Client: The surface in question is a positively charged patch on a bacterial toxin, where a strand, a neighboring loop and nearby helices present several arginines and a lysine. The target is a type II toxin-antitoxin system toxin of the RelE/ParE family, from Alphaproteobacteria, and the binder is a nanobody. Both chains are numbered sequentially from their first residue, so the nanobody numbers follow no antibody scheme.
Target sequence: MKVRFSRQARADLAEITAVISRDNPRRAETYTDELEAACTGLSDTPEAFQVFRRRNGQEIRRRPYGNYVILYRINGRHVDILRIIHGARNYQRLFPPPA
Starting nanobody: QVQLVESGGGLVQAGGSLRLSCAASRSLSSDISIGWYRQAPGKQRELVADIDDDGGTEYADSVKGRFTIARDNAKNTAYLQMNSLKPEDTAVYYCNAYNTGRYGPELWGQGTQVTVSS

Folding the sequences together gives this model.
């Protein structure tokens, strides 16, 4: 199954890299590689991680990785990486439950 | 090494149309998304339109219904049809491409000027 990064997920990765680079540029590079691998590794085990939210007939899943959470969905033949967000943030507001 | 070249910019009166082209110097892989951004003087660059390798499209709210993005993979070219142009559409338009299957560098064109006079 193919993994696809959304434009927002790419922006999230760039922000994470920038934040870490302020204190440790070498670690920013290696950590970004680790996060990317955690995302692309979902191609082999797309259903391995917990459903976080159900919206509009779609399941949004989350994979923790270190201090971050990868939010993704399975969309037919693709795994779409939706967001990569610090776990201390209230990312649940990005995907509110139905009214 | 892939290069992106924009063309089709110019001066046009409000209400007019232009078609921008973004030609890639070599064949694009099936995992490539192509998009158009624009930047007016003193403003941040903003996404205008995007088309992925499956033909899925996304548009900025300010251009929906007026602009249409398309791609011709046989010609390694993406097109932005811009109709009902407004003075607010005046900007340098940049073509952008990236591989959706991995995190990595994006490709950018040098830009083409679009000027809409009232």
């Amino acid at each position: 199954m193919k993994v696809r990064f959304s434009r927002q997920a790419r922006a999230d990765l760039a922000e994470i890299t920038a934040v870490i680079s302020r204190d440790n540029p070498r670690r920013a590079e290696t950590y970004t590689d680790e996060l990317e691998a955690a995302c692309t590794g979902l191609s082999d085990t797309p259903e391995a991680f917990q459903v976080f939210r159900r919206r509009n007939g779609q399941e949004i899943r989350r994979r923790p990785y270190g201090n971050y959470v990868i939010l993704y969905r399975i969309n037919g033949r693709h795994v779409d990486i939706l967001r990569i967000i610090h776990g201390a943030r209230n990312y649940q507001r990005l995907f509110p439950p139905p009214a | 090494q892939v290069q992106l070249v924009e063309s089709g910019g110019g001066l046009v009166q409000a209400g007019g149309s232009l078609r921008l082209s973004c030609a890639a110097s070599r064949s694009l892989s099936s995992d490539i998304s192509i998009g158009w951004y624009r930047q007016a003087p003193g403003k941040q660059r903003e996404l205008v339109a995007d088309i992925d390798d499956d033909g899925g499209t996304e548009y900025a709210d300010s251009v929906k219904g007026r602009f249409t993005i398309a791609r011709d993979n046989a010609k390694n070219t993406a097109y932005l049809q811009m109709n009902s142009l407004k003075p607010e559409d005046t900007a340098v338009y940049y073509c952008n491409a990236y591989n959706t299957g991995r995190y990595g560098p994006e490709l950018w064109g040098q830009g083409t000027q679009v000027t809409v006079s009232s």
How does the starting design cover that patch?

Consultant: Mostly with acids and tyrosines. In the binder's CDR1, D31 forms a salt bridge with target K2. In CDR2, D50 pairs with target R7, D52 and D54 with R4, and D53 with both K2 and R4. CDR3 supplies Y98, which packs on R7 and R10, and Y103, which reaches R10, L13, T32 and E36. E106 forms a salt bridge with R10, while framework residues Y37 and L47 rest against R7. Every structure here, and every verdict on binding, comes from computation; nothing has been measured. The starting design is the first template.

Client: Take CDR3 first. What does T100→V do, where the binder lies along target R4 and F5?

Consultant: Predicted binding is essentially unchanged, so the template stays as it is. V100 still packs on R4 and keeps the backbone-to-backbone hydrogen bond with F5. Threonine and valine are similar in size, and the contacts made here probably don't need the hydroxyl.

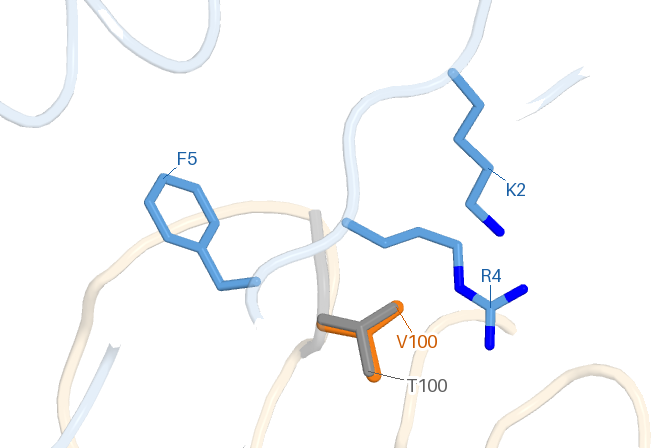
T100→V beside target K2, R4 and F5, with the old side chain gray, the new one orange and the target blue. In every panel, a dashed line is a polar contact in that particular model; the text follows the consensus of the predictions, so the two can differ.

Client: Next, a triple design: D52→P in CDR2 plus R102→H and Y103→E in CDR3. What happens?

Consultant: Together they are predicted to diminish binding, and the template is kept. D52 gives up its salt bridge with target R4. Y103 had packed on R10, L13, T32 and E36, and a glutamate there would bring a negative charge close to E36, a plausible source of repulsion. The model settles on no reliable placement, so the loss can't be divided among the three.

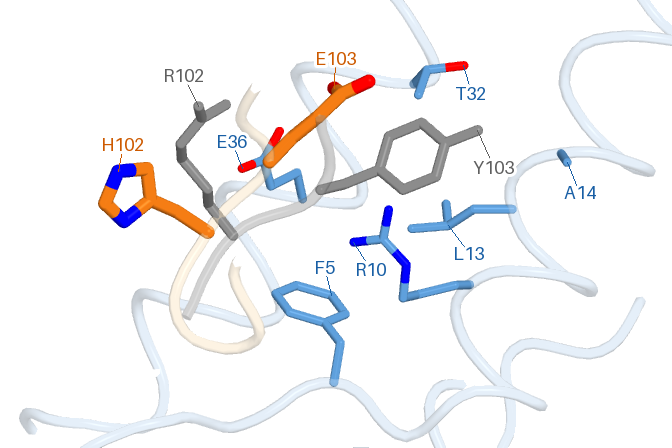
Y103→E and R102→H, laid onto the template's pose, near target R10, L13, T32 and E36.

Client: N96, at the start of CDR3, hydrogen-bonds to target R7. What about N96→W?

Consultant: This replacement is computed to be unfavorable, and N96 remains. Tryptophan is far bulkier than asparagine and can't offer the same amide group to R7, so lost polarity, crowding or both may be to blame. The modelled complex is too uncertain to show new contacts.

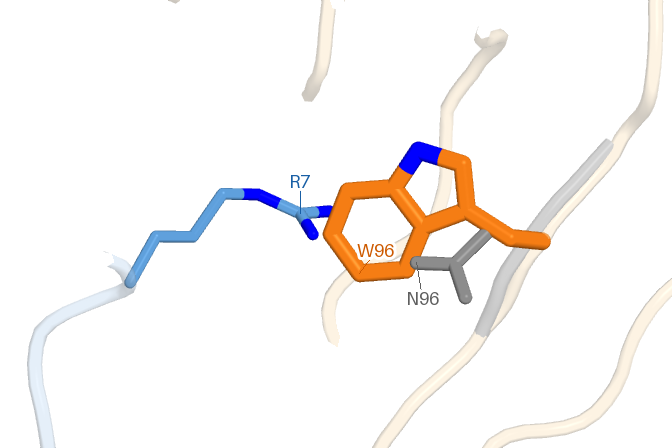
N96→W, laid onto the template's pose, facing target R7.

Client: Back to position 100, with a larger side chain: T100→Y?

Consultant: Predicted binding is weaker, so threonine stays in the template. Valine is tolerated here and tyrosine is not, which suggests that size is what matters beside target R4 and F5. No trustworthy arrangement emerges for the tyrosine version.

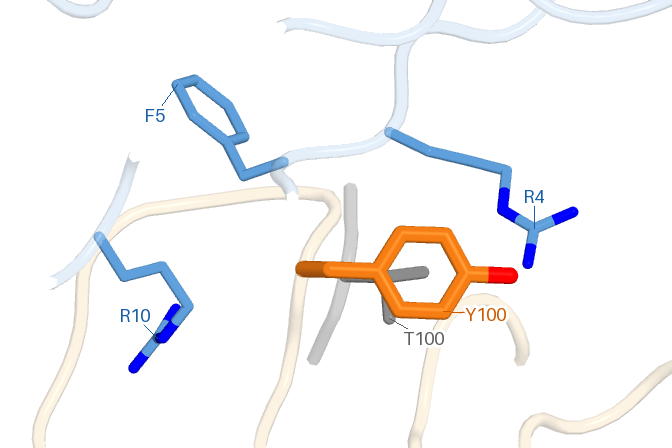
T100→Y, laid onto the template's pose, near target R4, F5 and R10.

Client: Then D54→L in CDR2 with N99→R and R102→Q in CDR3. How does that design fare?

Consultant: It is predicted to diminish binding, and none of the three is carried forward. D54→L removes an acid that pairs with target R4, and N99→R adds a positive charge near R10. Both changes run against the patch's charge, which may explain the result, though the replacements aren't separated and the binding pose is left unresolved.

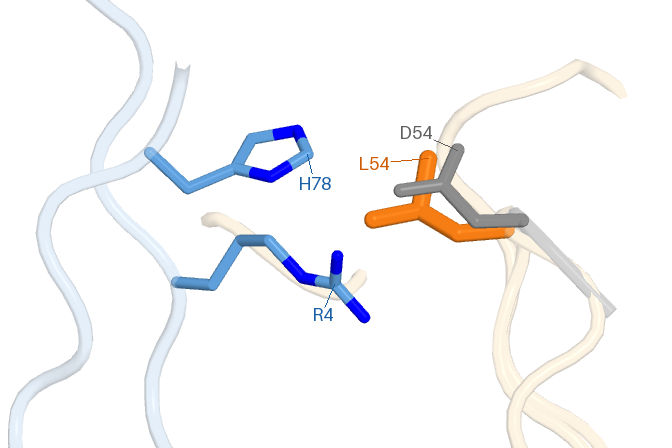
D54→L, laid onto the template's pose, near target R4 and H78.

Client: What if D52 alone changes, as D52→Y?

Consultant: Predicted binding stays about level, and the template keeps D52. The aspartate's salt bridge with target R4 gives way to tyrosine packing on the same arginine. An aromatic ring can stack against arginine, so one kind of contact may roughly make up for the other.

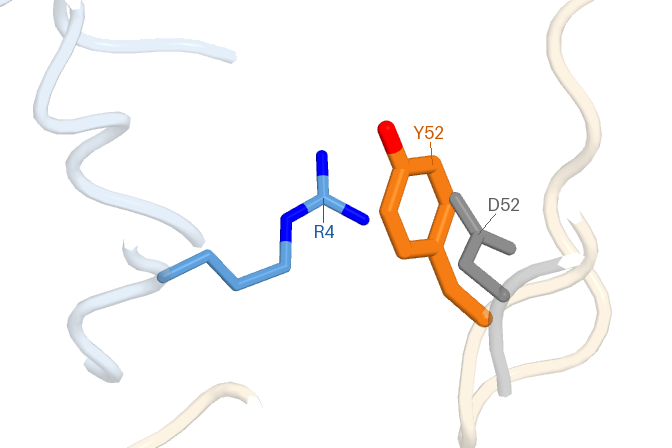
D52→Y beside target R4.

Client: Now a combination: G56→F and E58→M in CDR2, plus T100→V in CDR3. Where does that lead?

Consultant: It is predicted to boost binding, and all three replacements enter the template. V100 keeps its contacts with target R4 and F5, while positions 56 and 58 make no steady contact before or after. Y37 even stops packing on R7, though it keeps its hydrogen bond. Since T100→V alone is neutral, the gain probably depends on one or both CDR2 replacements, but the contacts don't show how.

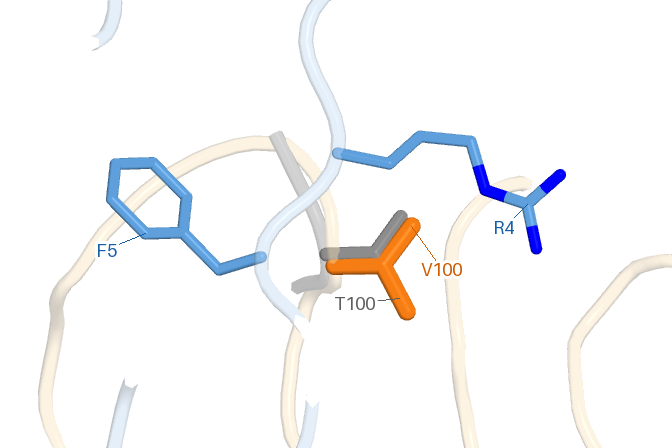
T100→V, from the design that also carries G56→F and E58→M, beside target R4 and F5.

Client: On that new template, what do D31→Y in CDR1, D50→E in CDR2 and Y98→S in CDR3 do together?

Consultant: The set is computed to be strongly unfavorable, and the template is unchanged. D31 had paired with target K2 and D50 with R7. Y98 had packed on R7 and R10, its side chain also hydrogen-bonding to the backbone of F5 and R7. Serine is too small to replace that ring, a likely part of the problem, but the shares can't be assigned from this design.

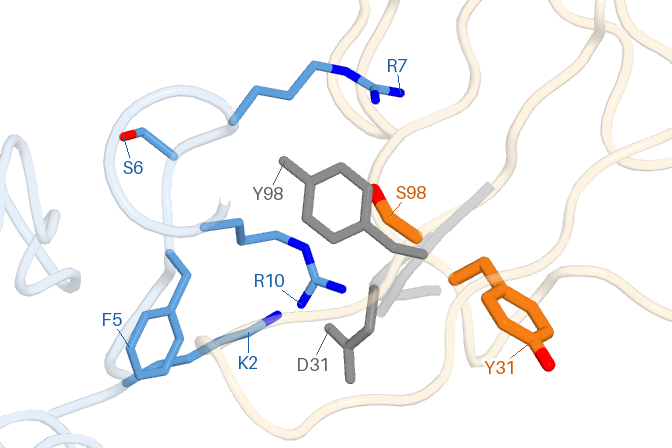
Y98→S and D31→Y, laid onto the template's pose, near target K2, F5, R7 and R10.

Client: D31→Y again, now with Y103→R and G104→K in CDR3?

Consultant: Predicted binding is much weaker, and all three are set aside. An acid facing target K2 disappears while two positive charges arrive close to R10, so repulsion is a reasonable suspect. How the altered loop would sit is unclear, and the three effects remain tangled.

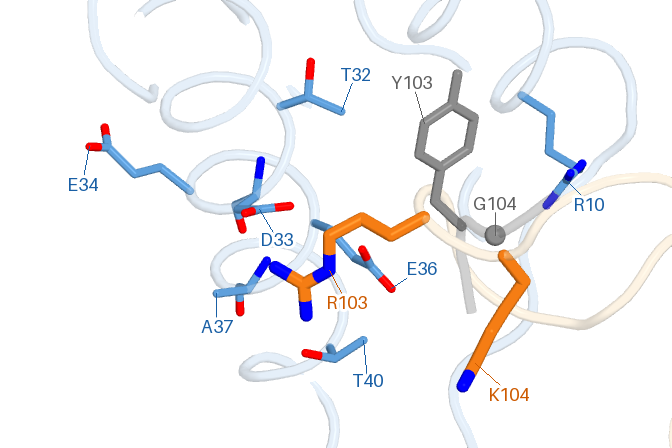
Y103→R and G104→K, laid onto the template's pose, near target R10, T32 and E36.

Client: R102 touches target R10 through its backbone. Does the mild swap R102→K matter?

Consultant: Yes, it is predicted to diminish binding, so R102 stays. The surprise is that lysine keeps the positive charge, and the hydrogen bond to R10 comes from the backbone, not the side chain. The listed contacts therefore don't explain the loss, and the variant's own pose is too uncertain to help.

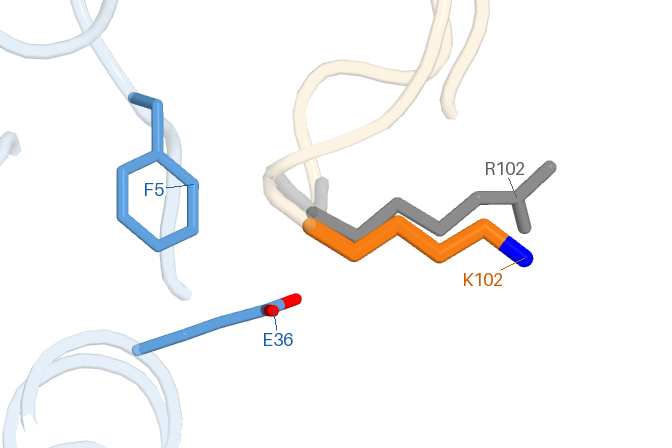
R102→K, with target F5 and E36 drawn.

Client: And S33→R in CDR1, where the serine lies close to target R7?

Consultant: That replacement is computed to be strongly unfavorable; S33 remains. It sets a long, positively charged side chain against an arginine, in a spot held by a small neutral one. Charge repulsion and crowding are both plausible, and the model finds no dependable fit.

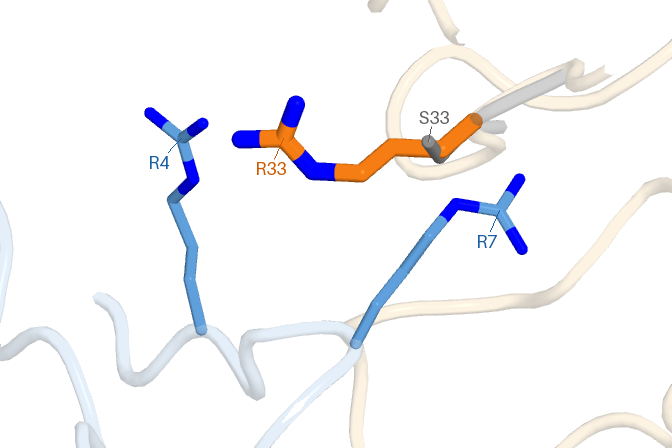
S33→R, laid onto the template's pose, near target R4 and R7.

Client: Next is G101→S, in the CDR3 stretch alongside the target's strand. What does it do?

Consultant: It is predicted to boost binding, and S101 joins the template. The contacts barely change: glycine lies lightly against target V3, F5 and T40, and serine lightly against K2, V3 and F5. Serine may make the loop less flexible than glycine does, but the contacts alone don't account for the gain.

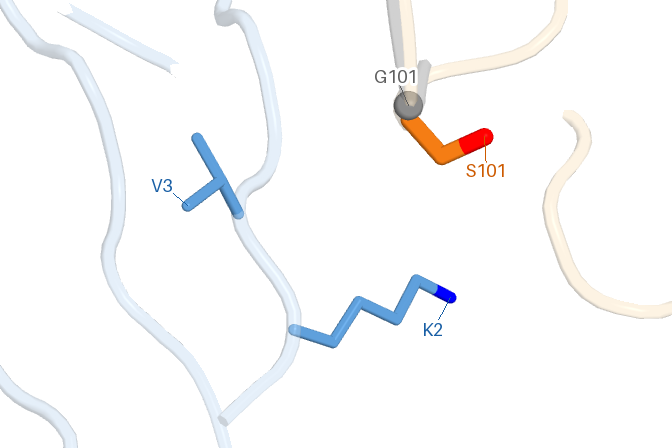
G101→S beside target K2 and V3.

Client: D50→E appeared earlier in a group. What does it do alone?

Consultant: On its own it still makes predicted binding much weaker, so D50 stays. Glutamate has the same charge as aspartate but is one carbon longer. The salt bridge with target R7 therefore seems to depend on length as well as charge, although no firm pose shows where the longer acid would go.

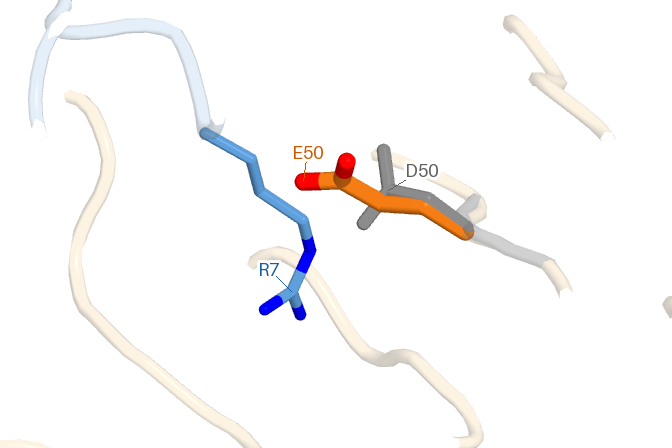
D50→E, laid onto the template's pose, facing target R7.

Client: How about I32→Y in CDR1 with Y98→L and Y103→R in CDR3?

Consultant: The trio is computed to be strongly unfavorable, and the template stands. L98 still packs on target R7 and R10 but loses the tyrosine's hydrogen bonds to the backbone of F5 and R7. R103 only grazes E36, giving up the broad packing of Y103. The whole binder shifts: S33 gains a hydrogen bond to R7 and F56 packs on R73, but D52 ends up near D80, a like charge. The loss of both tyrosines is a likely cause, though this design doesn't separate them.

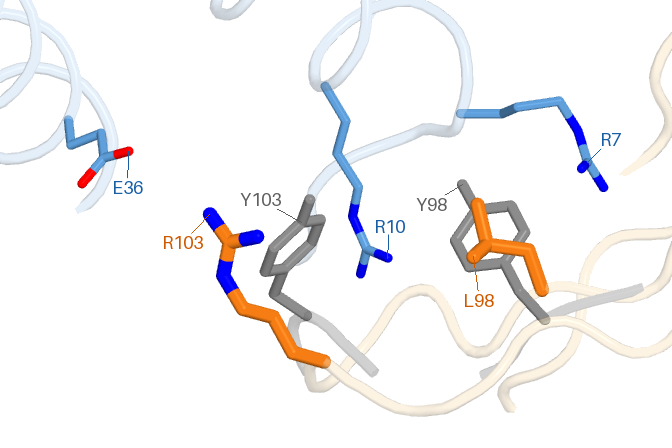
Y103→R and Y98→L near target R7, R10 and E36, with the old binder laid onto the new pose.

Client: Then I34→L in CDR1, with R102→F and P105→E in CDR3?

Consultant: Predicted binding is much weaker, and nothing is carried forward. F102 keeps only a light touch on target R10, without the backbone hydrogen bond, and E105 finds no steady partner. The pose moves, so D31 pairs with R4 while D53 loses K2 and Y103 no longer packs on L13. The new contacts evidently don't compensate, but which replacement starts the shift is unknown.

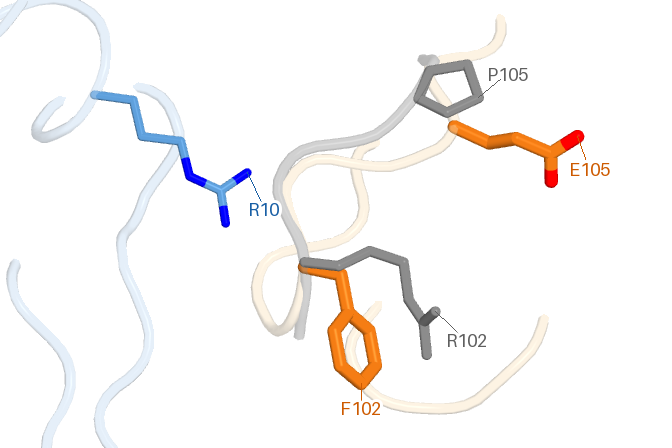
R102→F and P105→E near target R10, with the old binder laid onto the new pose.

Client: Position 101 is now serine, close to target K2. Would an acid do more there, as S101→E?

Consultant: It is predicted to diminish binding, and S101 is kept. The glutamate does form a salt bridge with K2 and packs on it, so the visible contacts improve while the prediction falls. They don't explain the result; a hidden cost to the loop is possible but unproven.

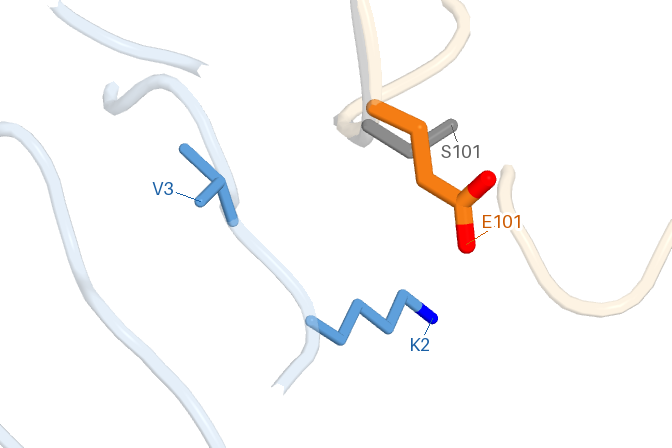
S101→E beside target K2 and V3.

Client: What about G55→D in CDR2, at a position with no steady target contact?

Consultant: The replacement is computed to be favorable, and D55 enters the template. It makes no steady contact either, and the model even loses D50's packing on target R7, though not its salt bridge, and Y98's hydrogen bond to R7's backbone. An extra negative charge facing a positive patch may help at a distance, but that is only an inference.

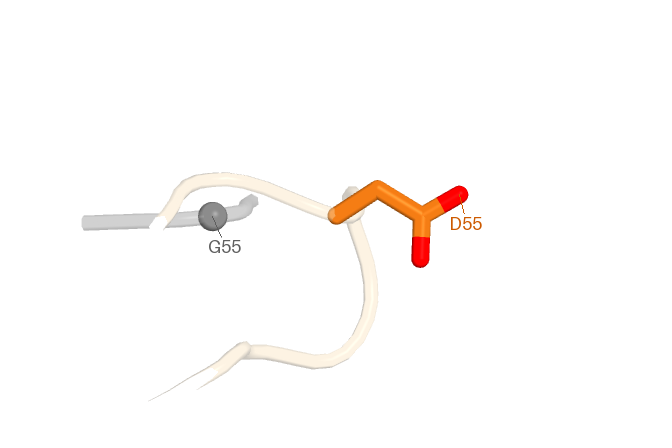
G55→D, with no target residue close enough to be drawn.

Client: Finally, Y98→L by itself?

Consultant: Predicted binding is much weaker, so Y98 remains. Leucine still packs on target R7 and R10 but can't make the hydrogen bond to F5's backbone. The pose also shifts, costing Y37 its hydrogen bond to R7, D52 its salt bridge with R4 and D53 its link to K2. Greasy contact alone seems insufficient here; the tyrosine's polar end probably matters too.

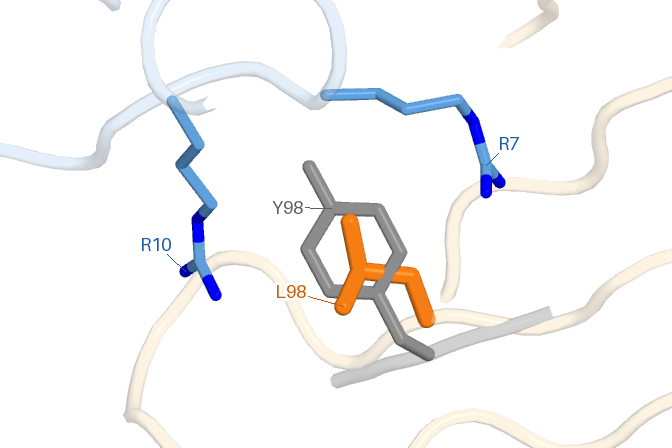
Y98→L near target R7 and R10, with the old binder laid onto the new pose.

Client: So which design stands at the end?

Consultant: The template carrying G55→D, G56→F, E58→M, T100→V and G101→S is the overall best. Its predicted binding is far stronger than the starting design's, and its interface is modelled with moderate confidence.
Final nanobody: QVQLVESGGGLVQAGGSLRLSCAASRSLSSDISIGWYRQAPGKQRELVADIDDDDFTMYADSVKGRFTIARDNAKNTAYLQMNSLKPEDTAVYYCNAYNVSRYGPELWGQGTQVTVSS

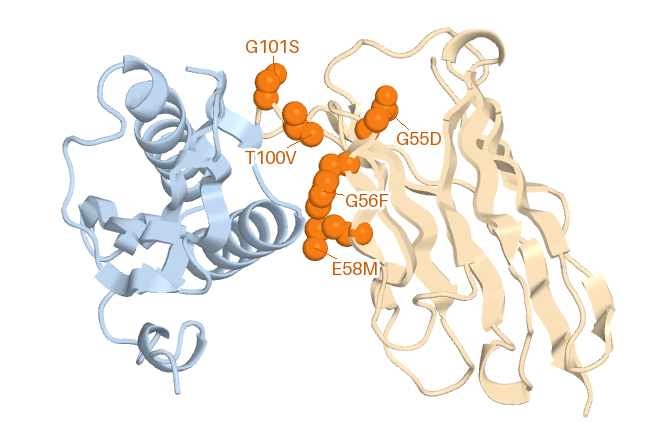
The whole final complex, target pale blue and binder pale orange, with the side chains that differ from the start as orange spheres.

Client: What, then, does this target want from a binder?

Consultant: The predictions favor acids facing the basic patch. D50 answers target R7, D52, D53 and D54 answer R4, and D31 and D53 answer K2. Position 50 favors aspartate specifically, since glutamate is much worse. Position 52 also accepts tyrosine, while D31 and D54 are tested only within groups.

In CDR3, tyrosine is favored at 98, where packing and a polar group both seem useful. Y103 spans R10, L13, T32 and E36; glutamate and arginine appear there only in losing combinations, so its own weight is unsettled. Asparagine is favored over tryptophan at 96, and arginine over lysine at 102, for reasons the contacts leave open. Position 100 suits threonine or valine but not tyrosine, and 101 favors small serine over glycine or glutamate.

What the predictions advise against is positive charge near the target's arginines, most clearly arginine at 33, and bulk where the binder lies close. They also caution against judging by contacts alone: S101→E gains a salt bridge and loses ground, while G55→D gains ground with no steady contact. The help from F56 and M58 is plausible but shared, and neither has been tested alone.